The target was a nucleotide-binding universal stress protein of the UspA family from Cohaesibacter.

Target sequence: MVNKILVAIDIEHRDSAVRALKQAKLLAEACDAEIHVCFVLAYGFYDYVKPFLVEEVLKDTIANVKVELVGVIRQAGLSDEFVSRHVLKGGVHQQILLLAEKLKPAYIVLNGHSPDATSGVTGPVTAHIARLAPCNLLIVK

Starting nanobody, numbered sequentially along the chain: EVQLVESGGGLVQTGDSLRLSCAASGSTFSISAMAWFRQAPGKQRELVARVFTDFDIKYADFAKVRFTISRDTAKQTVYLQMSSLRPEDTAVYYCAVLIKQTEYWGQGTQVTVSS

In silico complex, binder last:
Amino acid sequence: MVNKILVAIDIEHRDSAVRALKQAKLLAEACDAEIHVCFVLAYGFYDYVKPFLVEEVLKDTIANVKVELVGVIRQAGLSDEFVSRHVLKGGVHQQILLLAEKLKPAYIVLNGHSPDATSGVTGPVTAHIARLAPCNLLIVK
Amino acid sequence: EVQLVESGGGLVQTGDSLRLSCAASGSTFSISAMAWFRQAPGKQRELVARVFTDFDIKYADFAKVRFTISRDTAKQTVYLQMSSLRPEDTAVYYCAVLIKQTEYWGQGTQVTVSS
């Protein structure tokens, strides 16, 4: 089985996301691992809008996120053509853990300490994942 | 120092099959992944298929049914079997490999599918 590394990033905090991906690159080099990057769109803000309007905003948002993911991956010095990308929606720690259960990575890599994040990986998310992760965890500060 | 040698391209007719090969050499490190990409005139390069060191394989939607990627790790070679070829499959096909998170590219081989 090929080793996998799952990197959960917050694209709104680009510098910390790039640092996390650079560390994941070092791990992948050492382990001959494939890299999986995810971003979780915490969609709770959209529950009260009409379904059609929410769907169109989500499509545009997901498209923008995909473009930003490619940029962050390239900035970290990774080959975006060989990195698997996952744009998820829902509860942040829940979606990361569900993906980890599916992928069974050797490591989950998170950027830590993000006191003012509006989405993505934050301190409380990191704490939940540290408690519940099924594999090794690397927190990149 | 890393060299990729692609072969098997050519001119074929609609409905024909074609097998592309790409042999990698010149690396002391293992090849993590091997892939085929294609670029049609005036279009952006796109993934056709990718294989990591075991059975993790990804296909583009257009390739899922008609194309098969495989690798021979002992020979450091990747293959693309293309069946039921169509004129829209006409493109330069590029081999690519990932070694220590660095990608290396072949020069490409032309596949032309006539009506």

All structures and outcomes described here were predicted, not measured, and may not reflect real binding.

The first trial changed binder Thr53 to Asp and Glu103 to Arg, and the variant was predicted to bind more strongly than the starting nanobody. In CDR3, Arg103 gave up the glutamate's hydrogen bond to target Ser79, stayed against Phe82 and formed a salt bridge with Glu81, a plausible benefit of reversing the charge. In CDR2, Asp53 only grazed target Val2, where threonine had packed, and binder Asp56 lost its salt bridge to target Lys4. Both mutations entered the working design, their separate effects unresolved.

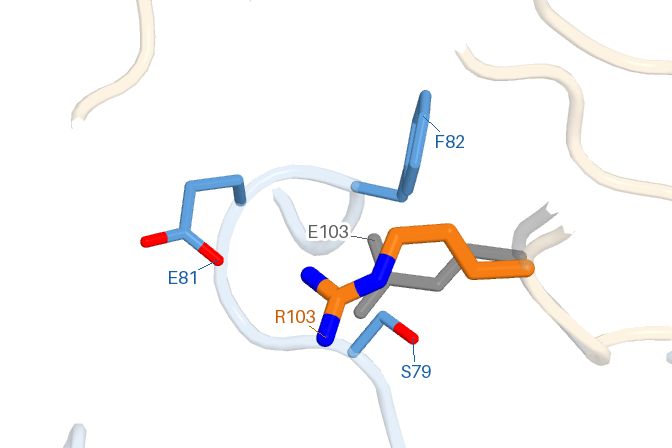
Binder Glu103 (old side chain, gray) to Arg (new side chain, orange), with target Ser79, Glu81 and Phe82 in blue. Dashes in these pictures mark polar contacts in a single prediction; only those that persist from model to model count as bonds in the text.

Asp54 to Ser in CDR2 gave what was likely a better binder than the working design. The aspartate had lain close to the like-charged target Glu34. Serine kept the contact with target Val2 and hydrogen-bonded to Glu34 through both backbone and side chain, apparently turning a repulsion into an attraction. The mutation was retained.

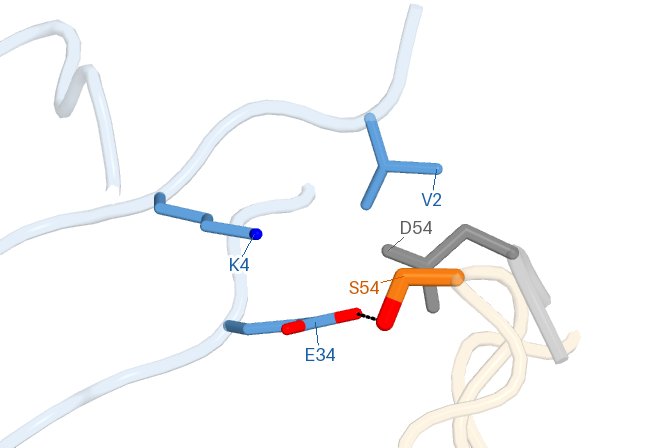
Binder Asp54 to Ser, with target Val2, Lys4 and Glu34.

Arg50 to Phe in CDR2 rendered the binder far less potent in predicted binding. Arg50 had rested on target Phe82 and hydrogen-bonded to the backbone of Glu81, a bond that a phenyl ring cannot supply. That loss may have mattered, but the variant could not be placed reliably on the target. Arg50 stayed.

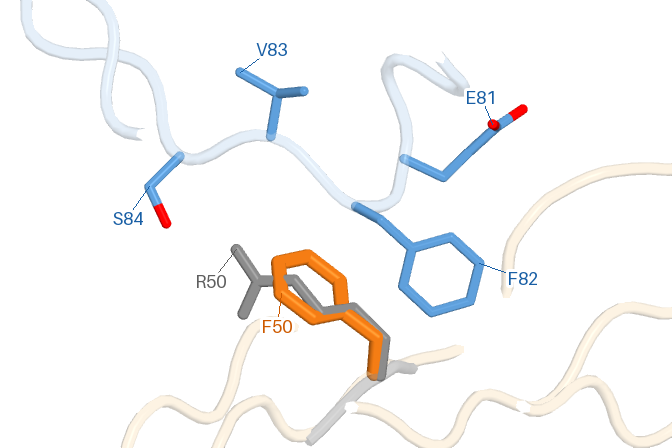
Binder Arg50 to Phe, overlaid on the earlier pose, with target Glu81, Phe82, Val83 and Ser84.

With Phe52 to Pro and Gln101 to Pro in place, computed binding fell sharply. Binder Phe52 had packed against target Glu34 and Phe82, while Gln101 had lain along target helix residues Ala28 and Glu29 and hydrogen-bonded to the target Ala33 backbone. Prolines could have removed these contacts or distorted CDR2 and CDR3, although no dependable complex emerged to show this. Neither was kept.

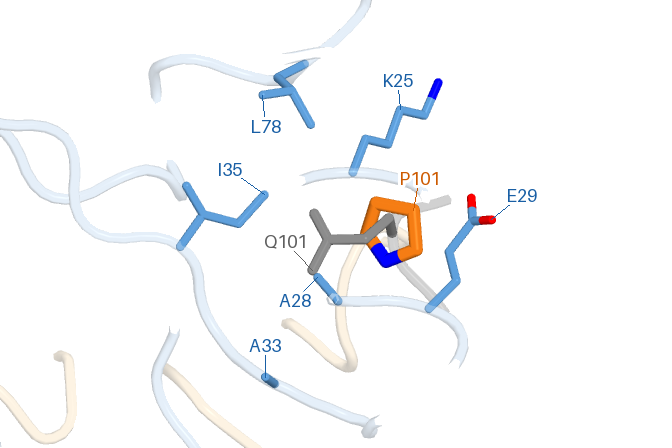
Binder Gln101 to Pro, with target Lys25, Ala28, Glu29 and Ala33.

The variant carrying Leu98 to Ile and Arg103 to Lys was expected to bind much more weakly than the working design. Both original CDR3 residues had contacted target Phe82. The replacements preserved hydrophobicity and charge, suggesting that side-chain shape mattered at one or both sites, but the variant's binding geometry was uncertain. The pair was discarded.

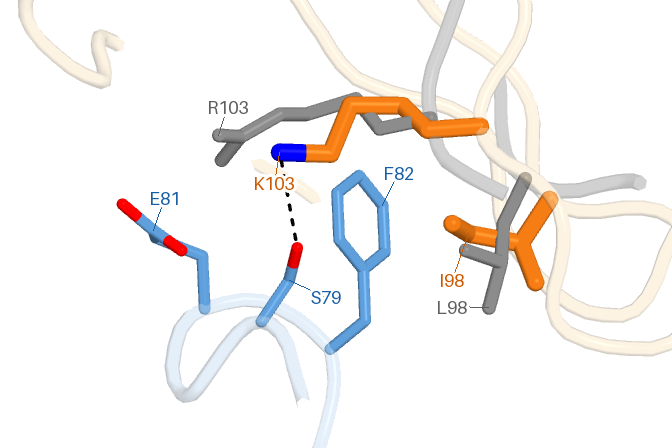
Binder Leu98 to Ile and Arg103 to Lys, with target Ser79, Glu81 and Phe82.

Ser30 to Thr and Asp53 to Gly left the binder likely on par with the working design. In CDR1, Thr30 sat more closely against target Asp32 than serine had, while Gly53 still only brushed target Val2. Binder Arg50 gained a salt bridge to target Glu34, but Ser54 lost its hydrogen bonds to that residue. Gains and losses may have cancelled, and the working design was unchanged.

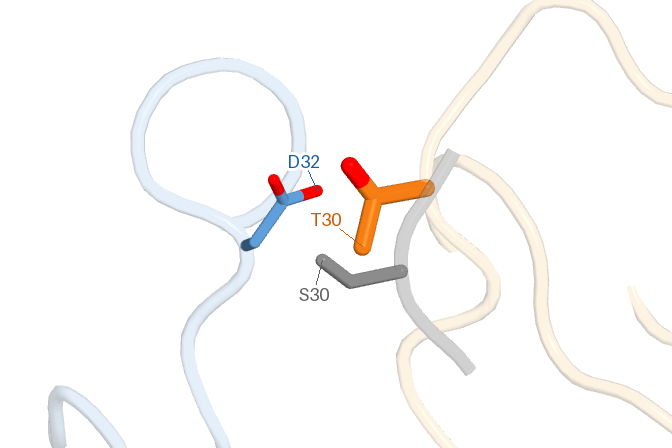
Binder Ser30 to Thr, with target Asp32.

Ala35 to Glu together with Arg50 to Asp made the binder much less potent in modelled binding. Both original residues had packed against target Phe82, and Arg50 had also bonded to the Glu81 backbone. No credible binding mode was found, but carboxylates would presumably be ill suited beside an aromatic ring and an acidic neighbour. Both mutations were dropped.

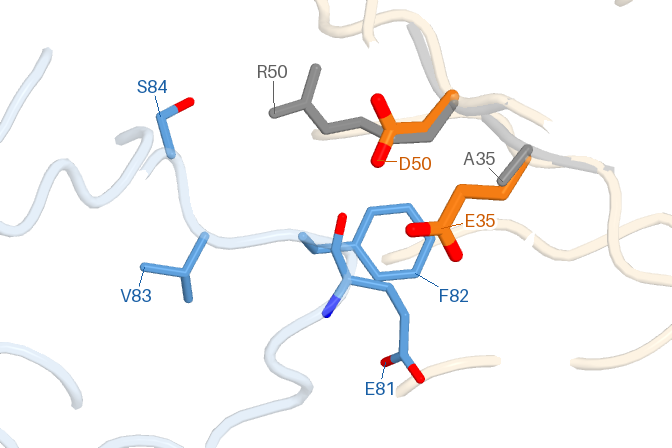
Binder Ala35 to Glu and Arg50 to Asp, overlaid on the earlier pose, with target Glu81 through Ser84.

With Ser30 to Gly and Phe52 to Leu in place, predicted binding rose. Gly30 gave up a marginal contact with target Asp32, and the smaller Leu52 stayed against target Glu34 but no longer reached Phe82. Elsewhere, binder Lys100 gained a salt bridge to Asp32. The local losses did not explain the improvement, although this indirect gain may have contributed. Both mutations were carried forward.

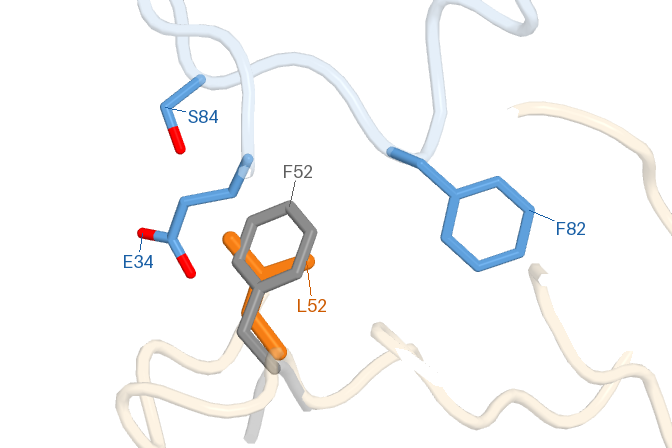
Binder Phe52 to Leu, with target Glu34, Phe82 and Ser84.

The variant combining Leu98 to Ala and Lys100 to Trp was predicted to show far weaker binding than the working design. Leu98 had lain against target Phe82, while Lys100 had hydrogen-bonded to the target Glu29 backbone and paired with Asp32. Alanine offers less nonpolar surface and tryptophan has no charge, so either could have been responsible. The variant had no trustworthy placement and was set aside.

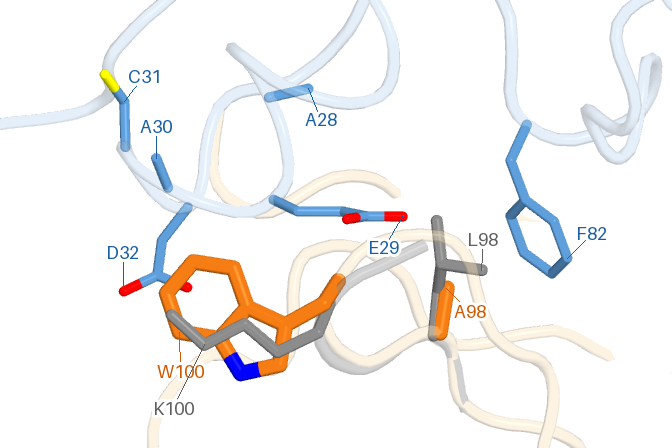
Binder Leu98 to Ala and Lys100 to Trp, overlaid on the earlier pose, with target Glu29, Asp32 and Phe82.

Leu52 to Tyr and Arg103 to Ala produced what was likely a far poorer binder. Tyr52 still met target Glu34. Ala103 touched target Phe82 and bonded to Ser79 through its own backbone, but lacked the salt bridge to Glu81. The binder also shifted, losing the contact of its Leu47 with Glu81 and a hydrogen bond from its Ser54 to Glu34. The missing charge, the bulkier ring or both may have caused this, and neither mutation was adopted.

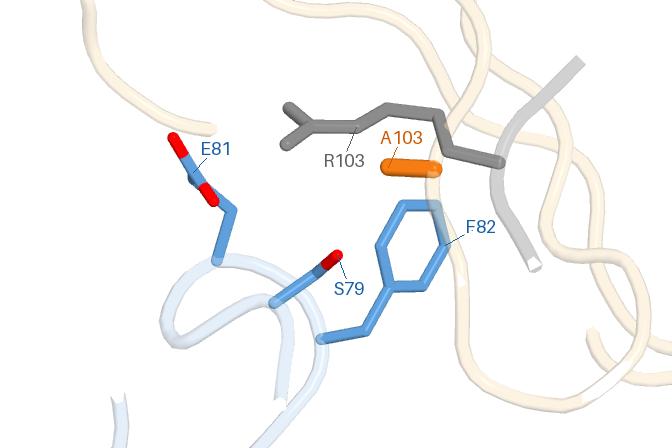
Binder Arg103 to Ala, with target Ser79, Glu81 and Phe82.

Ser32 to Thr and Asp53 to Ala rendered the binder more potent in predicted binding. In CDR1, Ser32 had made no consistent contact, whereas threonine, with its extra methyl group, packed against target Asp32 and Ala33. Binder Ala53 remained on target Val2 and hydrogen-bonded through its backbone to Glu34, perhaps an easier approach without a negative charge. Binder Leu52 also reached target Phe82. Both mutations joined the working design.

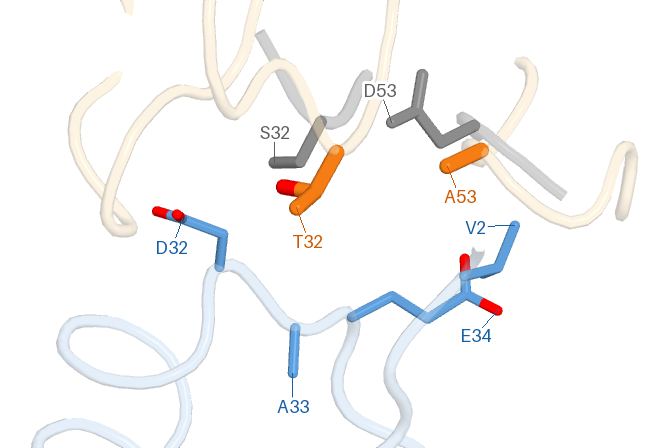
Binder Ser32 to Thr and Asp53 to Ala, with target Val2, Asp32, Ala33 and Glu34.

With Ala96 to Ile and Leu98 to Tyr in CDR3, modelled binding fell. Ile96 brushed target Phe82, where alanine had made no lasting contact, and Tyr98 lay against that ring as leucine had. The contacts offered no clear explanation, although crowding by the larger side chains was possible. The pair was not retained.

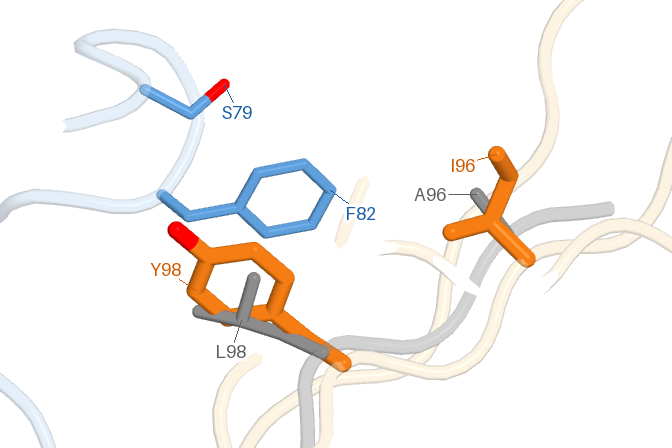
Binder Ala96 to Ile and Leu98 to Tyr, with target Ser79 and Phe82.

The variant with Ser54 to Trp and Leu98 to Trp was expected to bind far more weakly than the working design. Ser54 had hydrogen-bonded to target Glu34, and Leu98 had contacted Phe82. The large indole rings may have fitted poorly at either site, though the complex was too uncertain to tell. Both mutations were rejected.

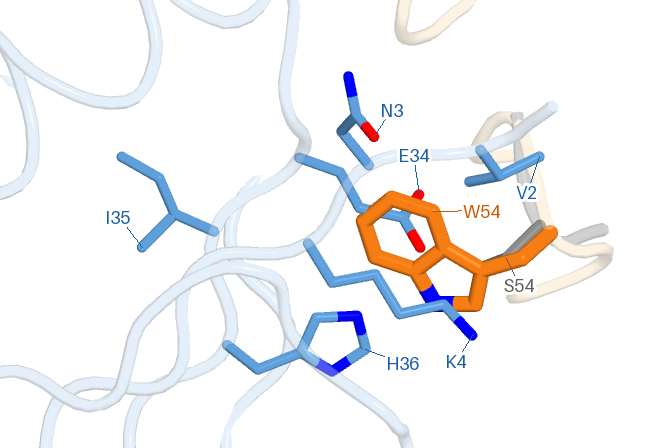
Binder Ser54 to Trp, overlaid on the earlier pose, with target Val2, Lys4, Glu34 and His36.

Leu52 to Ile and Ser54 to Asp yielded what was probably a much poorer binder. Ile52 kept leucine's contacts with target Glu34 and Phe82, but Asp54 lost serine's hydrogen bonds to Glu34 and found no stable partner. Binder Phe37 and Arg50 also came away from Phe82. The result agreed with the earlier preference for serine over aspartate, although isoleucine may have contributed. The working design stood.

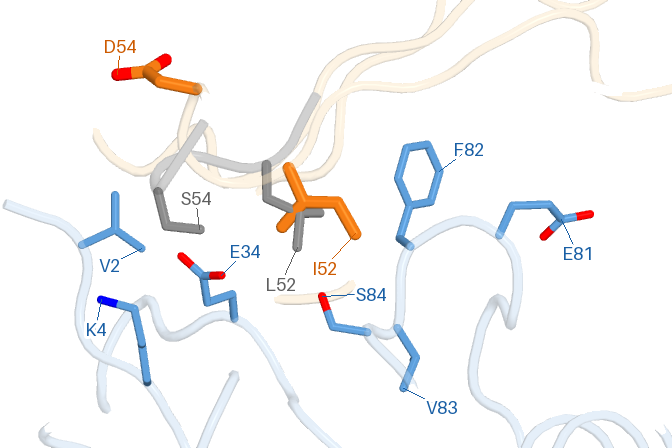
Binder Leu52 to Ile and Ser54 to Asp, with target Val2, Lys4, Glu34 and Phe82.

Binder Ala33 to Arg and Leu98 to Gln made the design less potent in computed binding. Both positions still contacted target Phe82, and Arg33 added a salt bridge to target Asp32. However, binder Thr32 lost its packing against target Asp32 and Ala33, and binder Phe37 left Phe82. The new salt bridge apparently did not offset looser, more polar packing, and the pair was dropped.

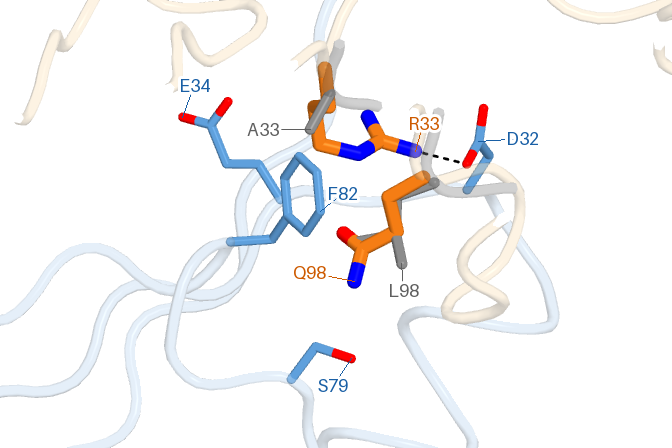
Binder Ala33 to Arg and Leu98 to Gln, with target Asp32, Glu34, Ser79 and Phe82.

With Lys58 to Tyr in CDR2, predicted binding stayed about level. Lysine had sat near the like-charged target Arg85, which tyrosine touched only lightly. Removing the charge brought no clear benefit, suggesting that any repulsion was minor. Lys58 remained.

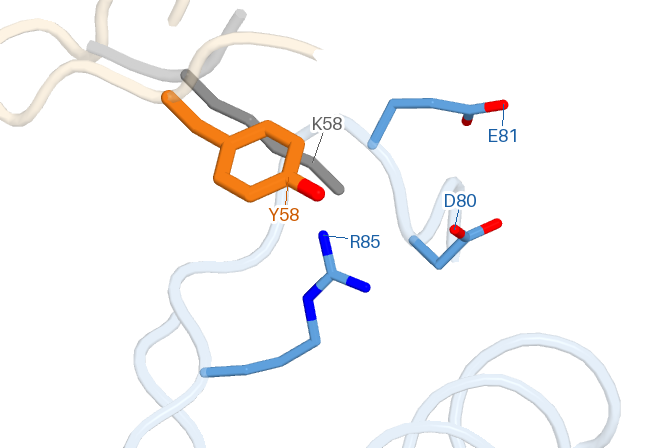
Binder Lys58 to Tyr, with target Asp80, Glu81 and Arg85.

The best design overall came from the eleventh trial and carried Ser30 to Gly, Ser32 to Thr, Phe52 to Leu, Thr53 to Ala, Asp54 to Ser and Glu103 to Arg. It was predicted to bind far better than the starting nanobody, with a confidently modelled interface.

Final sequence: EVQLVESGGGLVQTGDSLRLSCAASGSTFGITAMAWFRQAPGKQRELVARVLASFDIKYADFAKVRFTISRDTAKQTVYLQMSSLRPEDTAVYYCAVLIKQTRYWGQGTQVTVSS

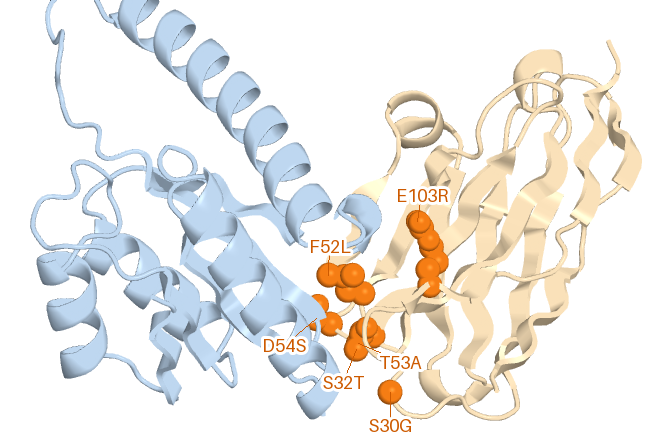
The final complex, with the target pale blue, the binder pale orange and side chains differing from the start as orange spheres.

Taken together, the predictions favored a binder that enclosed target Phe82 with small residues at 33 and 35, framework Phe37, leucines at 52 and 98, and arginines at 50 and 103. Those arginines also engaged target Glu81, through its backbone and its charge respectively. Around this core, the preferred design placed small, uncharged Ala53 and Ser54 within hydrogen-bonding reach of target Glu34, Thr32 and positively charged Lys100 at target Asp32, and polar Gln101 along the helix bearing target Ala28 and Glu29. Binder positions 30 and 58 appeared more tolerant.

Single mutations argued against aspartate at 54 and phenylalanine at 50. Paired mutations suggested, less directly, avoiding acidic residues around target Phe82, prolines in the contacting loops, and loss of positive charge at 100 or 103. Every variant that replaced Leu98 was predicted to bind more weakly, so leucine remained the favored choice there, although each of those variants also carried a second mutation.